Editing a nanobody against the mitochondrial 10 kDa heat shock protein

The target was the mitochondrial 10 kDa heat shock protein from Neoptera, with the sequence: MASVATKFRPLFDRVLVKRLDAVKQSKGGIMLPESASKKIREATVIAVGPGARNQDGKPVPIDVNVGDRVLLPEYGGTAIQLDDDDSYTIFKESELLAKVE

The starting nanobody, numbered sequentially along its chain, was: QLQLVESGGGLVQAGGSMRLSCAASGSIINGLMGWHRQAPGKQRELVAAIVGDVPFYDDSVKGRFTISRDNTKNTVYLQMNSLKVEDTAVYYCARSDFGPGYWDYWGQGTQVTVSS

This is the structural model for those sequences.
Amino acid sequence: MASVATKFRPLFDRVLVKRLDAVKQSKGGIMLPESASKKIREATVIAVGPGARNQDGKPVPIDVNVGDRVLLPEYGGTAIQLDDDDSYTIFKESELLAKVE
Amino acid sequence: QLQLVESGGGLVQAGGSMRLSCAASGSIINGLMGWHRQAPGKQRELVAAIVGDVPFYDDSVKGRFTISRDNTKNTVYLQMNSLKVEDTAVYYCARSDFGPGYWDYWGQGTQVTVSS
Repeated sequence: MASVATKFRPLFDRVLVKRLDAVKQSKGGIMLPESASKKIREATVIAVGPGARNQDGKPVPIDVNVGDRVLLPEYGGTAIQLDDDDSYTIFKESELLAKVE
Repeated sequence: QLQLVESGGGLVQAGGSMRLSCAASGSIINGLMGWHRQAPGKQRELVAAIVGDVPFYDDSVKGRFTISRDNTKNTVYLQMNSLKVEDTAVYYCARSDFGPGYWDYWGQGTQVTVSS
């Protein structure tokens, strides 16, 4: 069955991101407990909306591209589960902090 | 206009392997790239897609197919292993600027035939 994430269409200035894999061992091999871990704040942009509409009803293009690596705020966004994967989150463009790559 | 040209198709025995290539006439670094296939009498279906380093696969090919890309060559690959007769189809490379659900650019396709 095809992935739901591959059919997702954000509306307006919304951006679907996939957070990077949560837990990685440190160089020294120490694993942090999941309950003590902070949310991963870097993500890959999976899909972008056409942009918010201006007074004339025309979209204002988003300055984030599919494939960008972005830095997320500590709080916010709407977490969603797609294909049994809970690493997806929807943000407005303005809520993203930076492009990293 | 971005152009996509597929290559690498042909005839292969079941259980065999084949690698498809999709050469793009421009940069593929930003955007979703994907492989679709259309078997005789069936609707075209997405097989695999990649954005950044994040791949997506149809359940029917997970563990057997691997999508990858080389941004310096503007080329996307589909490595197909453990091929089955039901994988017989025309395979199309496609690109979307907005992500899944909108495929804006298509190649002309390459035939893959898996014989028993």

All structures and binding outcomes described here were predicted by a model, and none was measured.

The first trial changed D to E at position 97, in the nanobody's CDR3, and scored about level with the starting design. D97 had only grazed target V66, and the longer glutamate found no stable partner. Binder F98 lost its backbone hydrogen bond to target V48 at no evident cost. The edit was not kept.

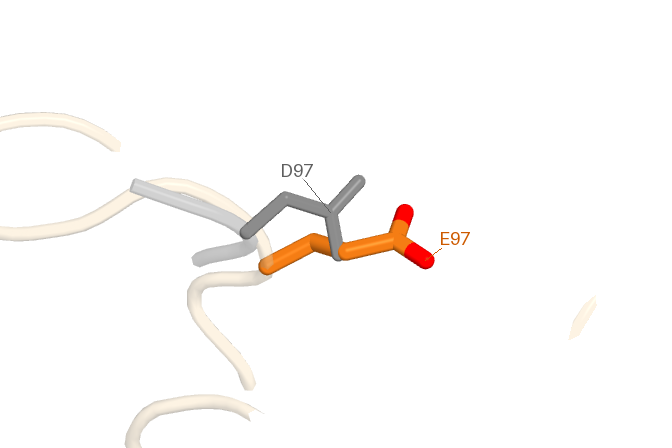
The edit of D to E at position 97, with the old side chain gray and the new one orange; target residues, blue in the close-ups, are too distant to appear here. In every panel, a dashed line is a polar contact in that particular model; some don't hold up in repeat predictions, and the text doesn't count them.

Changing F to S at position 56, in CDR2, scored below the starting design and was dropped. The phenyl ring had rested against target A5, T6 and I46, whereas the serine variant could not be placed reliably. A small polar side chain probably could not replace that broad nonpolar surface.

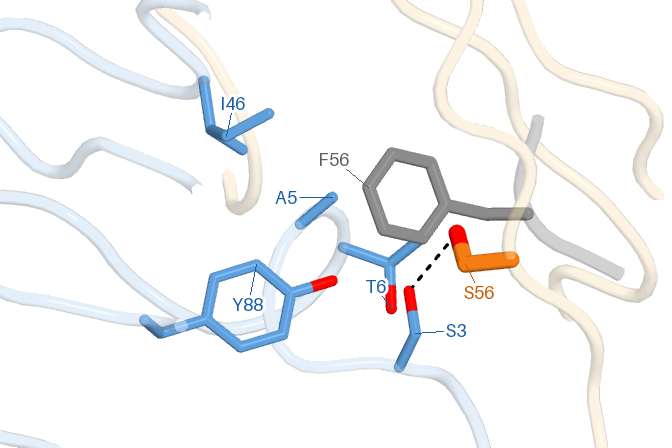
F to S at position 56, with target S3, A5, T6, I46 and Y88.

An edit of V to F at position 54, also in CDR2, made little difference. Both side chains lay against target K18 and T44, but the ring reached L20 in place of I46, and binder V51 also lost contact with I46. The gain and losses may have cancelled, and valine stayed.

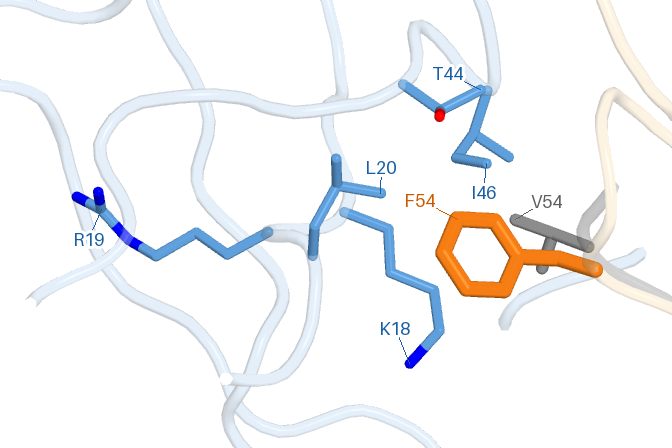
V to F at position 54, with target K18, R19, L20, T44 and I46.

In CDR3, Y to W at position 102 scored on a par with the starting design. Tryptophan preserved the packing against target R9 but lost the hydrogen bond that tyrosine had made to it, suggesting that this bond contributed little. Tyrosine was retained.

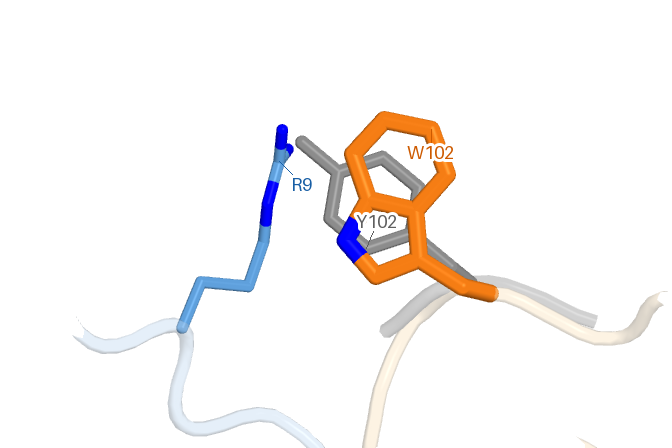
Y to W at position 102, with target R9.

The next trial, G to Y at position 31 in CDR1, scored above the starting design and became the best design so far. Glycine had formed a backbone hydrogen bond with target V66, which tyrosine merely brushed. However, binder N30 gained hydrogen bonds to the V66 backbone and to target D68, while binder F98 lost its bond to target V48. Any benefit therefore seemed to come through the neighbouring residue more than from the ring itself.

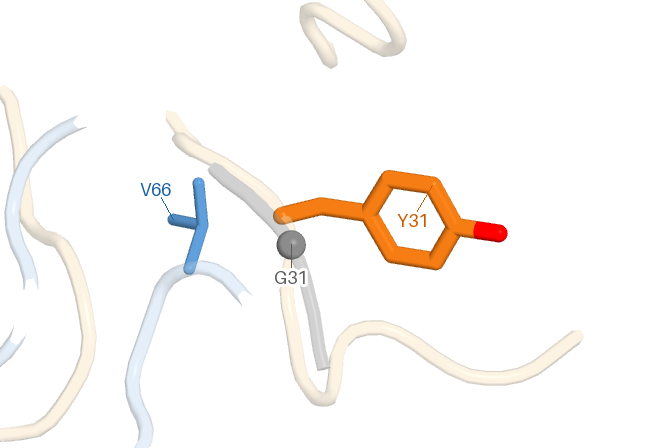
G to Y at position 31, with target V66.

Four edits were then combined: I to S at position 29 and N to T at position 30 in CDR1, P to T at position 55 in CDR2, and F to Y at position 98 in CDR3. The variant scored below the best design so far and was discarded. Of the replaced residues, only N30 had consistently engaged the target, at N65, V66 and D68. Losing its amide may have mattered, but the variant's placement was uncertain and no edit was isolated.

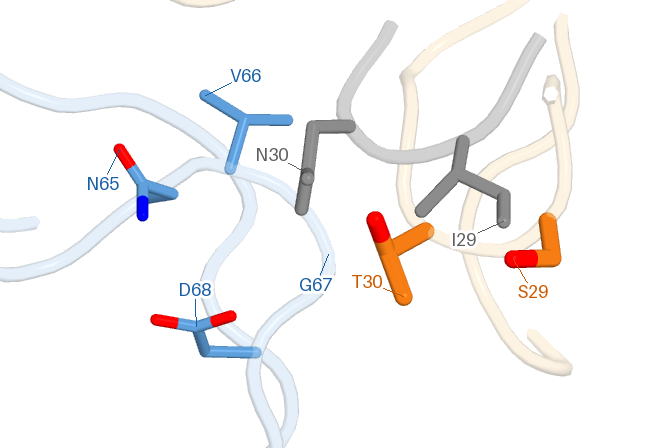
N to T at position 30 and I to S at position 29, with target N65, V66, G67 and D68.

Repeated in the design carrying Y31, F to S at position 56 scored far below the best design so far. The ring had covered target S3, A5, T6 and I46, and without it the model again found no dependable arrangement. This pointed to F56 as an anchor, and it was retained.

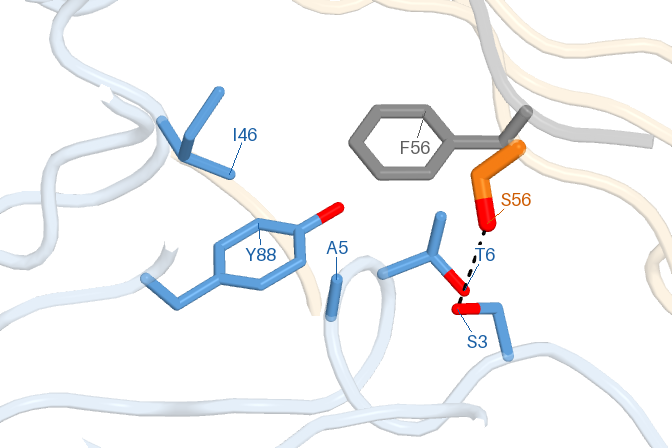
F to S at position 56 in the Y31 design, with target S3, A5, T6, I46 and Y88.

With V to R at position 51, in CDR2, the nanobody scored far below the best design so far. Valine had sat against the hydrophobic target residues I46 and V66, and the arginine variant had no convincing placement. A long, charged side chain was probably hard to accommodate there, and the edit was rejected.

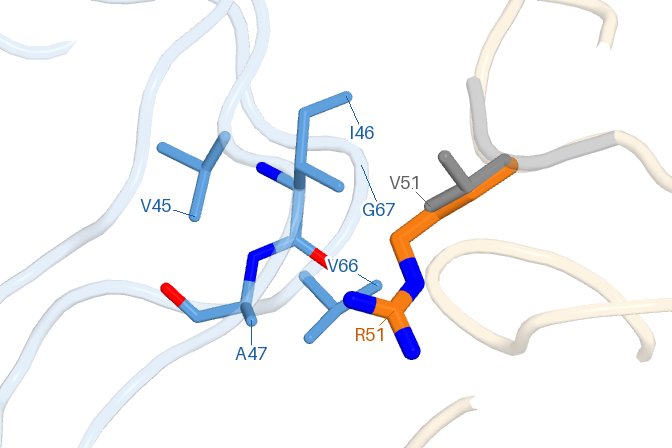
V to R at position 51, overlaid on the earlier design's pose, with target V45, I46, A47, V66 and G67.

The edit of P to G at position 100, in CDR3, scored above the best design so far and was carried forward. Proline had leaned on target K7, F8 and R9, whereas glycine made a backbone hydrogen bond with target T6. Glycine has both the amide hydrogen and the flexibility that proline lacks, and either could have helped the two main chains pair.

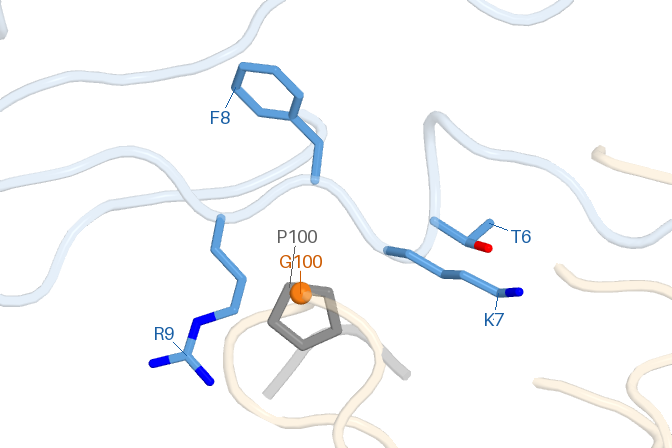
P to G at position 100, with target T6, K7, F8 and R9.

One residue further along, G to Y at position 101 scored below the best design so far and was not adopted. The backbone hydrogen bond with target T6 survived, and the ring added contact with target R9. These contacts did not explain the decline.

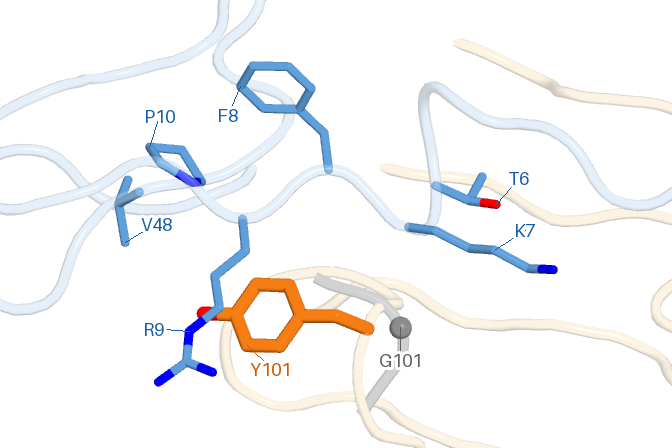
G to Y at position 101, with target T6, K7, F8, R9, P10 and V48.

Another trial joined V to L at position 54 and F to Y at position 56 in CDR2 with G to Q at position 100 and G to L at position 101 in CDR3. It scored far below the best design so far and was set aside. V54 and F56 had shared target I46, and both glycines had bonded to the backbone of target T6. Enlarging all four may have crowded these sites, but no reliable complex emerged and the effects could not be separated.

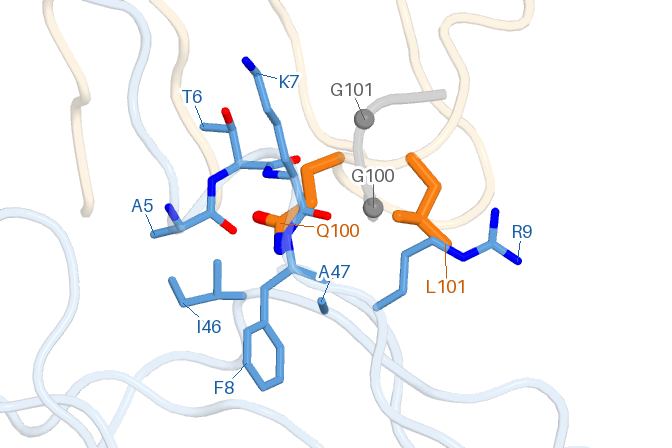
G to Q at position 100 and G to L at position 101, overlaid on the earlier design's pose, with target A5 through R9, I46 and A47.

Reverting Y to G at position 31 scored far above the best design so far and was kept, leaving G100 as the only difference from the start. The backbone hydrogen bond with target V66 returned. Binder D58 gained contact with target A2 and binder D59 a backbone hydrogen bond with target M1, although binder V51 and V54 drew away from target I46. Since tyrosine had been favoured alongside P100, the preference at position 31 apparently depended on CDR3, perhaps through the way the whole nanobody was seated.

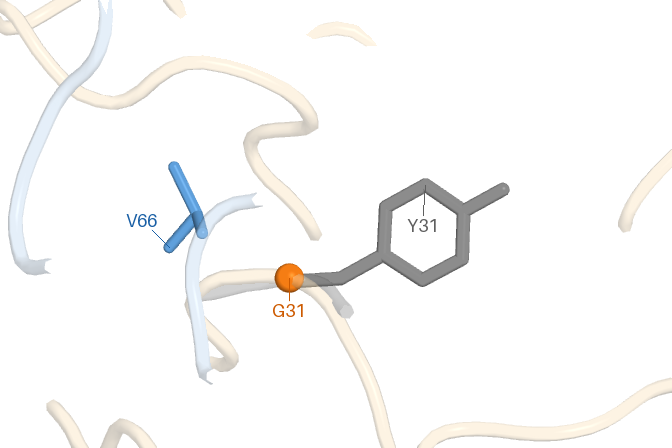
Y to G at position 31, with target V66.

The following trial combined I to S at position 29 in CDR1, G to A at position 52 in CDR2, and F to R at position 98 and G to Y at position 101 in CDR3. It scored above the best design so far, and all four edits were carried forward. S29, like isoleucine, had no lasting partner, while A52 came into light contact with target T44 and G67. R98 preserved the backbone bond and packing with target V48. Y101 kept its bond to target T6, lay against R9 and P10, and hydrogen bonded to the V48 backbone. Meanwhile, binder Y102 lost target R9 and binder V54 lost target T44. No single edit could be credited, particularly as Y101 alone had been unfavourable in an earlier design.

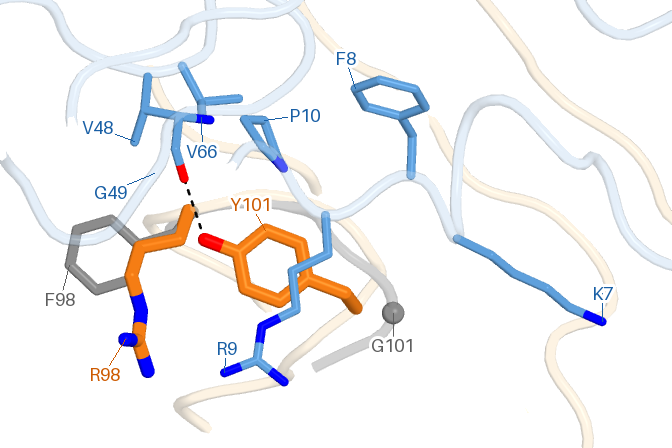
G to Y at position 101 and F to R at position 98, with target K7 through P10, V48, G49 and V66.

Changing D to F at position 97 scored about the same as the best design so far and was not kept. Both residues only skimmed target V48 and V66. Binder N30 gained contact with target G67 and binder V51 with target I46, but G31 lost its backbone bond. As with glutamate, the result suggested that this side chain was peripheral.

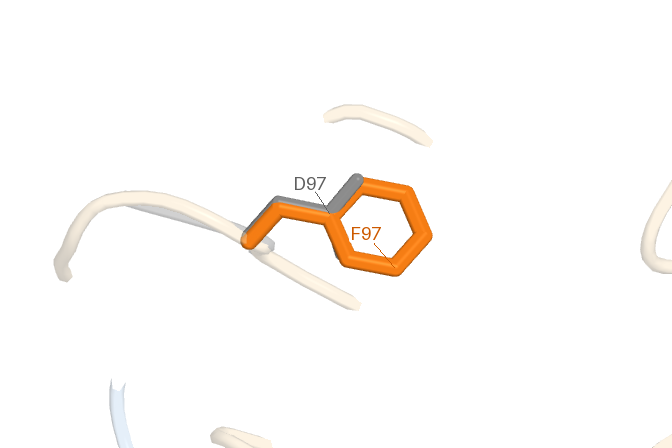
D to F at position 97, with no target residue near enough to be drawn.

A variant carrying L to Y at position 32 in CDR1, V to W at position 51 and F to I at position 56 in CDR2, and D to L at position 97 in CDR3 scored far below the best design so far. It could not be positioned with confidence and was dropped. L32 and D97 had made only marginal contacts, whereas V51 had rested on target V66 and F56 on target S3, A5, T6 and I46. Added bulk at position 32 or 51 and loss of the ring at 56 were all plausible causes.

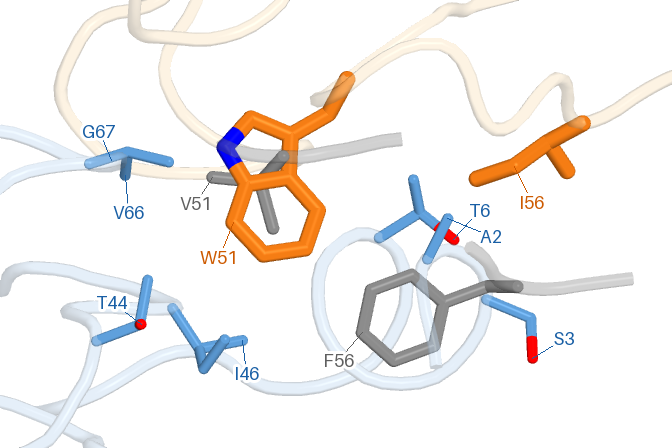
V to W at position 51 and F to I at position 56, with target A2, S3, T6, T44, I46, V66 and G67.

Tried alone, L to W at position 32 scored far below the best design so far. Leucine had just reached target V66, while tryptophan pressed against T6, I46 and V66 and hydrogen bonded to the I46 backbone. Binder Y101 also gained target K7. However, binder F56 lost target S3, and binder D59 lost its backbone bond and packing with target M1. The large indole may have made its contacts at the expense of the hold on the target's N-terminus, and leucine stayed.

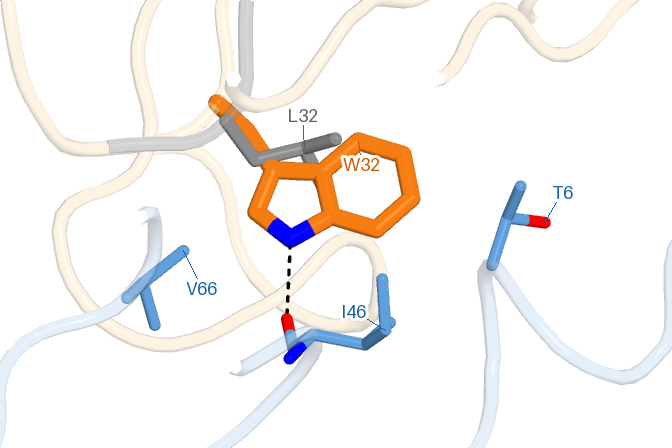
L to W at position 32, with target T6, I46 and V66.

The edit of Y to N at position 101 scored level with the best design so far, which remained unchanged. Asparagine kept the backbone bond with target T6 and touched K7, giving up the contacts with R9, P10 and V48. Binder G100 and Y102 engaged R9 instead, and binder V54 regained target T44, so these residues appeared to compensate for the ring.

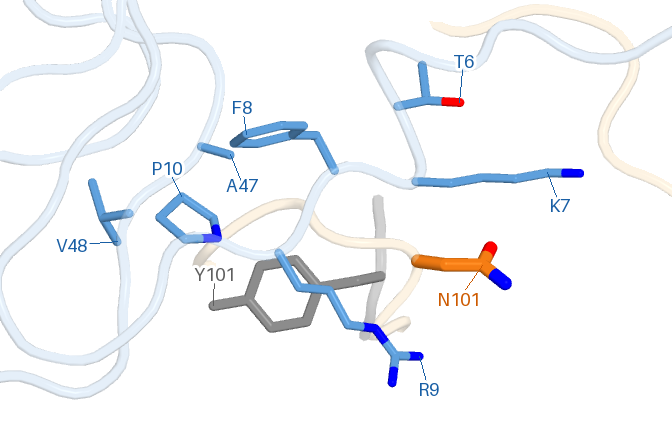
Y to N at position 101, with target T6 through P10, A47 and V48.

Together, N to T at position 30 and L to I at position 32 in CDR1, F to M at position 56 in CDR2, and G to P at position 100 in CDR3 scored far below the best design so far and were discarded. Position 30 remained marginal, and I32 settled against target V66. M56 kept target T6 and I46 but lost S3 and A5, while P100 touched T6 without the backbone bond. Binder R98 lost its packing with target V48, although binder V51 and V54 gained contacts around target I46. Earlier trials made positions 56 and 100 the likeliest causes, but neither was isolated here.

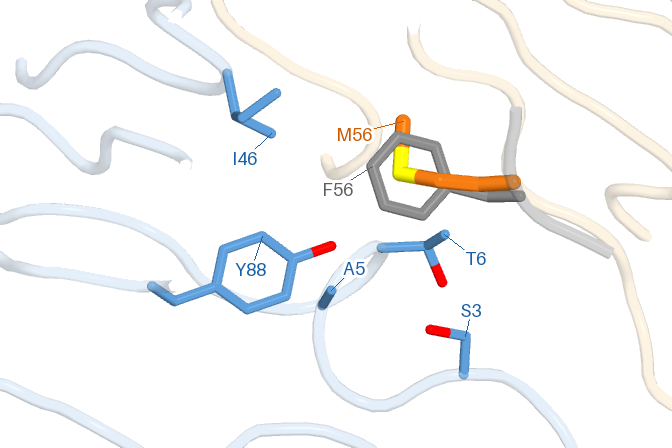
F to M at position 56, with target S3, A5, T6, I46 and Y88.

The best design overall differed from the start by S29, A52, R98, G100 and Y101. It scored far above the starting design, and its interface was predicted with confidence. Its sequence was: QLQLVESGGGLVQAGGSMRLSCAASGSISNGLMGWHRQAPGKQRELVAAIVADVPFYDDSVKGRFTISRDNTKNTVYLQMNSLKVEDTAVYYCARSDRGGYYWDYWGQGTQVTVSS

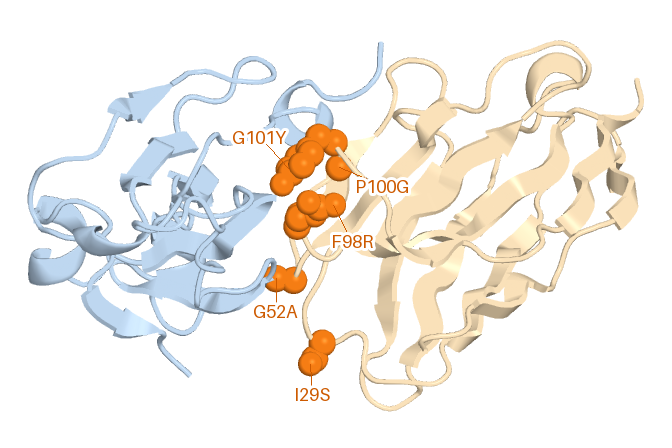
The whole final complex, with the target pale blue, the binder pale orange and the side chains that differ from the start shown as orange spheres.

The predictions favoured a binder that combined nonpolar packing from CDR2 with main-chain hydrogen bonds. Position 56 was best served by phenylalanine, spanning target S3, A5, T6 and I46, and position 51 by a compact valine against target V66. Position 54, beside target K18, accepted valine or phenylalanine. Glycines at 31 and 100 were favoured together, bonding to the backbones of target V66 and T6. Positions 98 and 101 paired with target V48 and T6 through their main chains and allowed more varied side chains. Around these, binder D58 and D59 held target A2 and M1, framework L46 met target T6, and binder D53 formed a salt bridge with target K24, although none of these four was edited. The predictions argued against removing the ring at 56, placing a long charged residue at 51, keeping proline at 100 or introducing tryptophan at 32, even when such an edit added local contacts.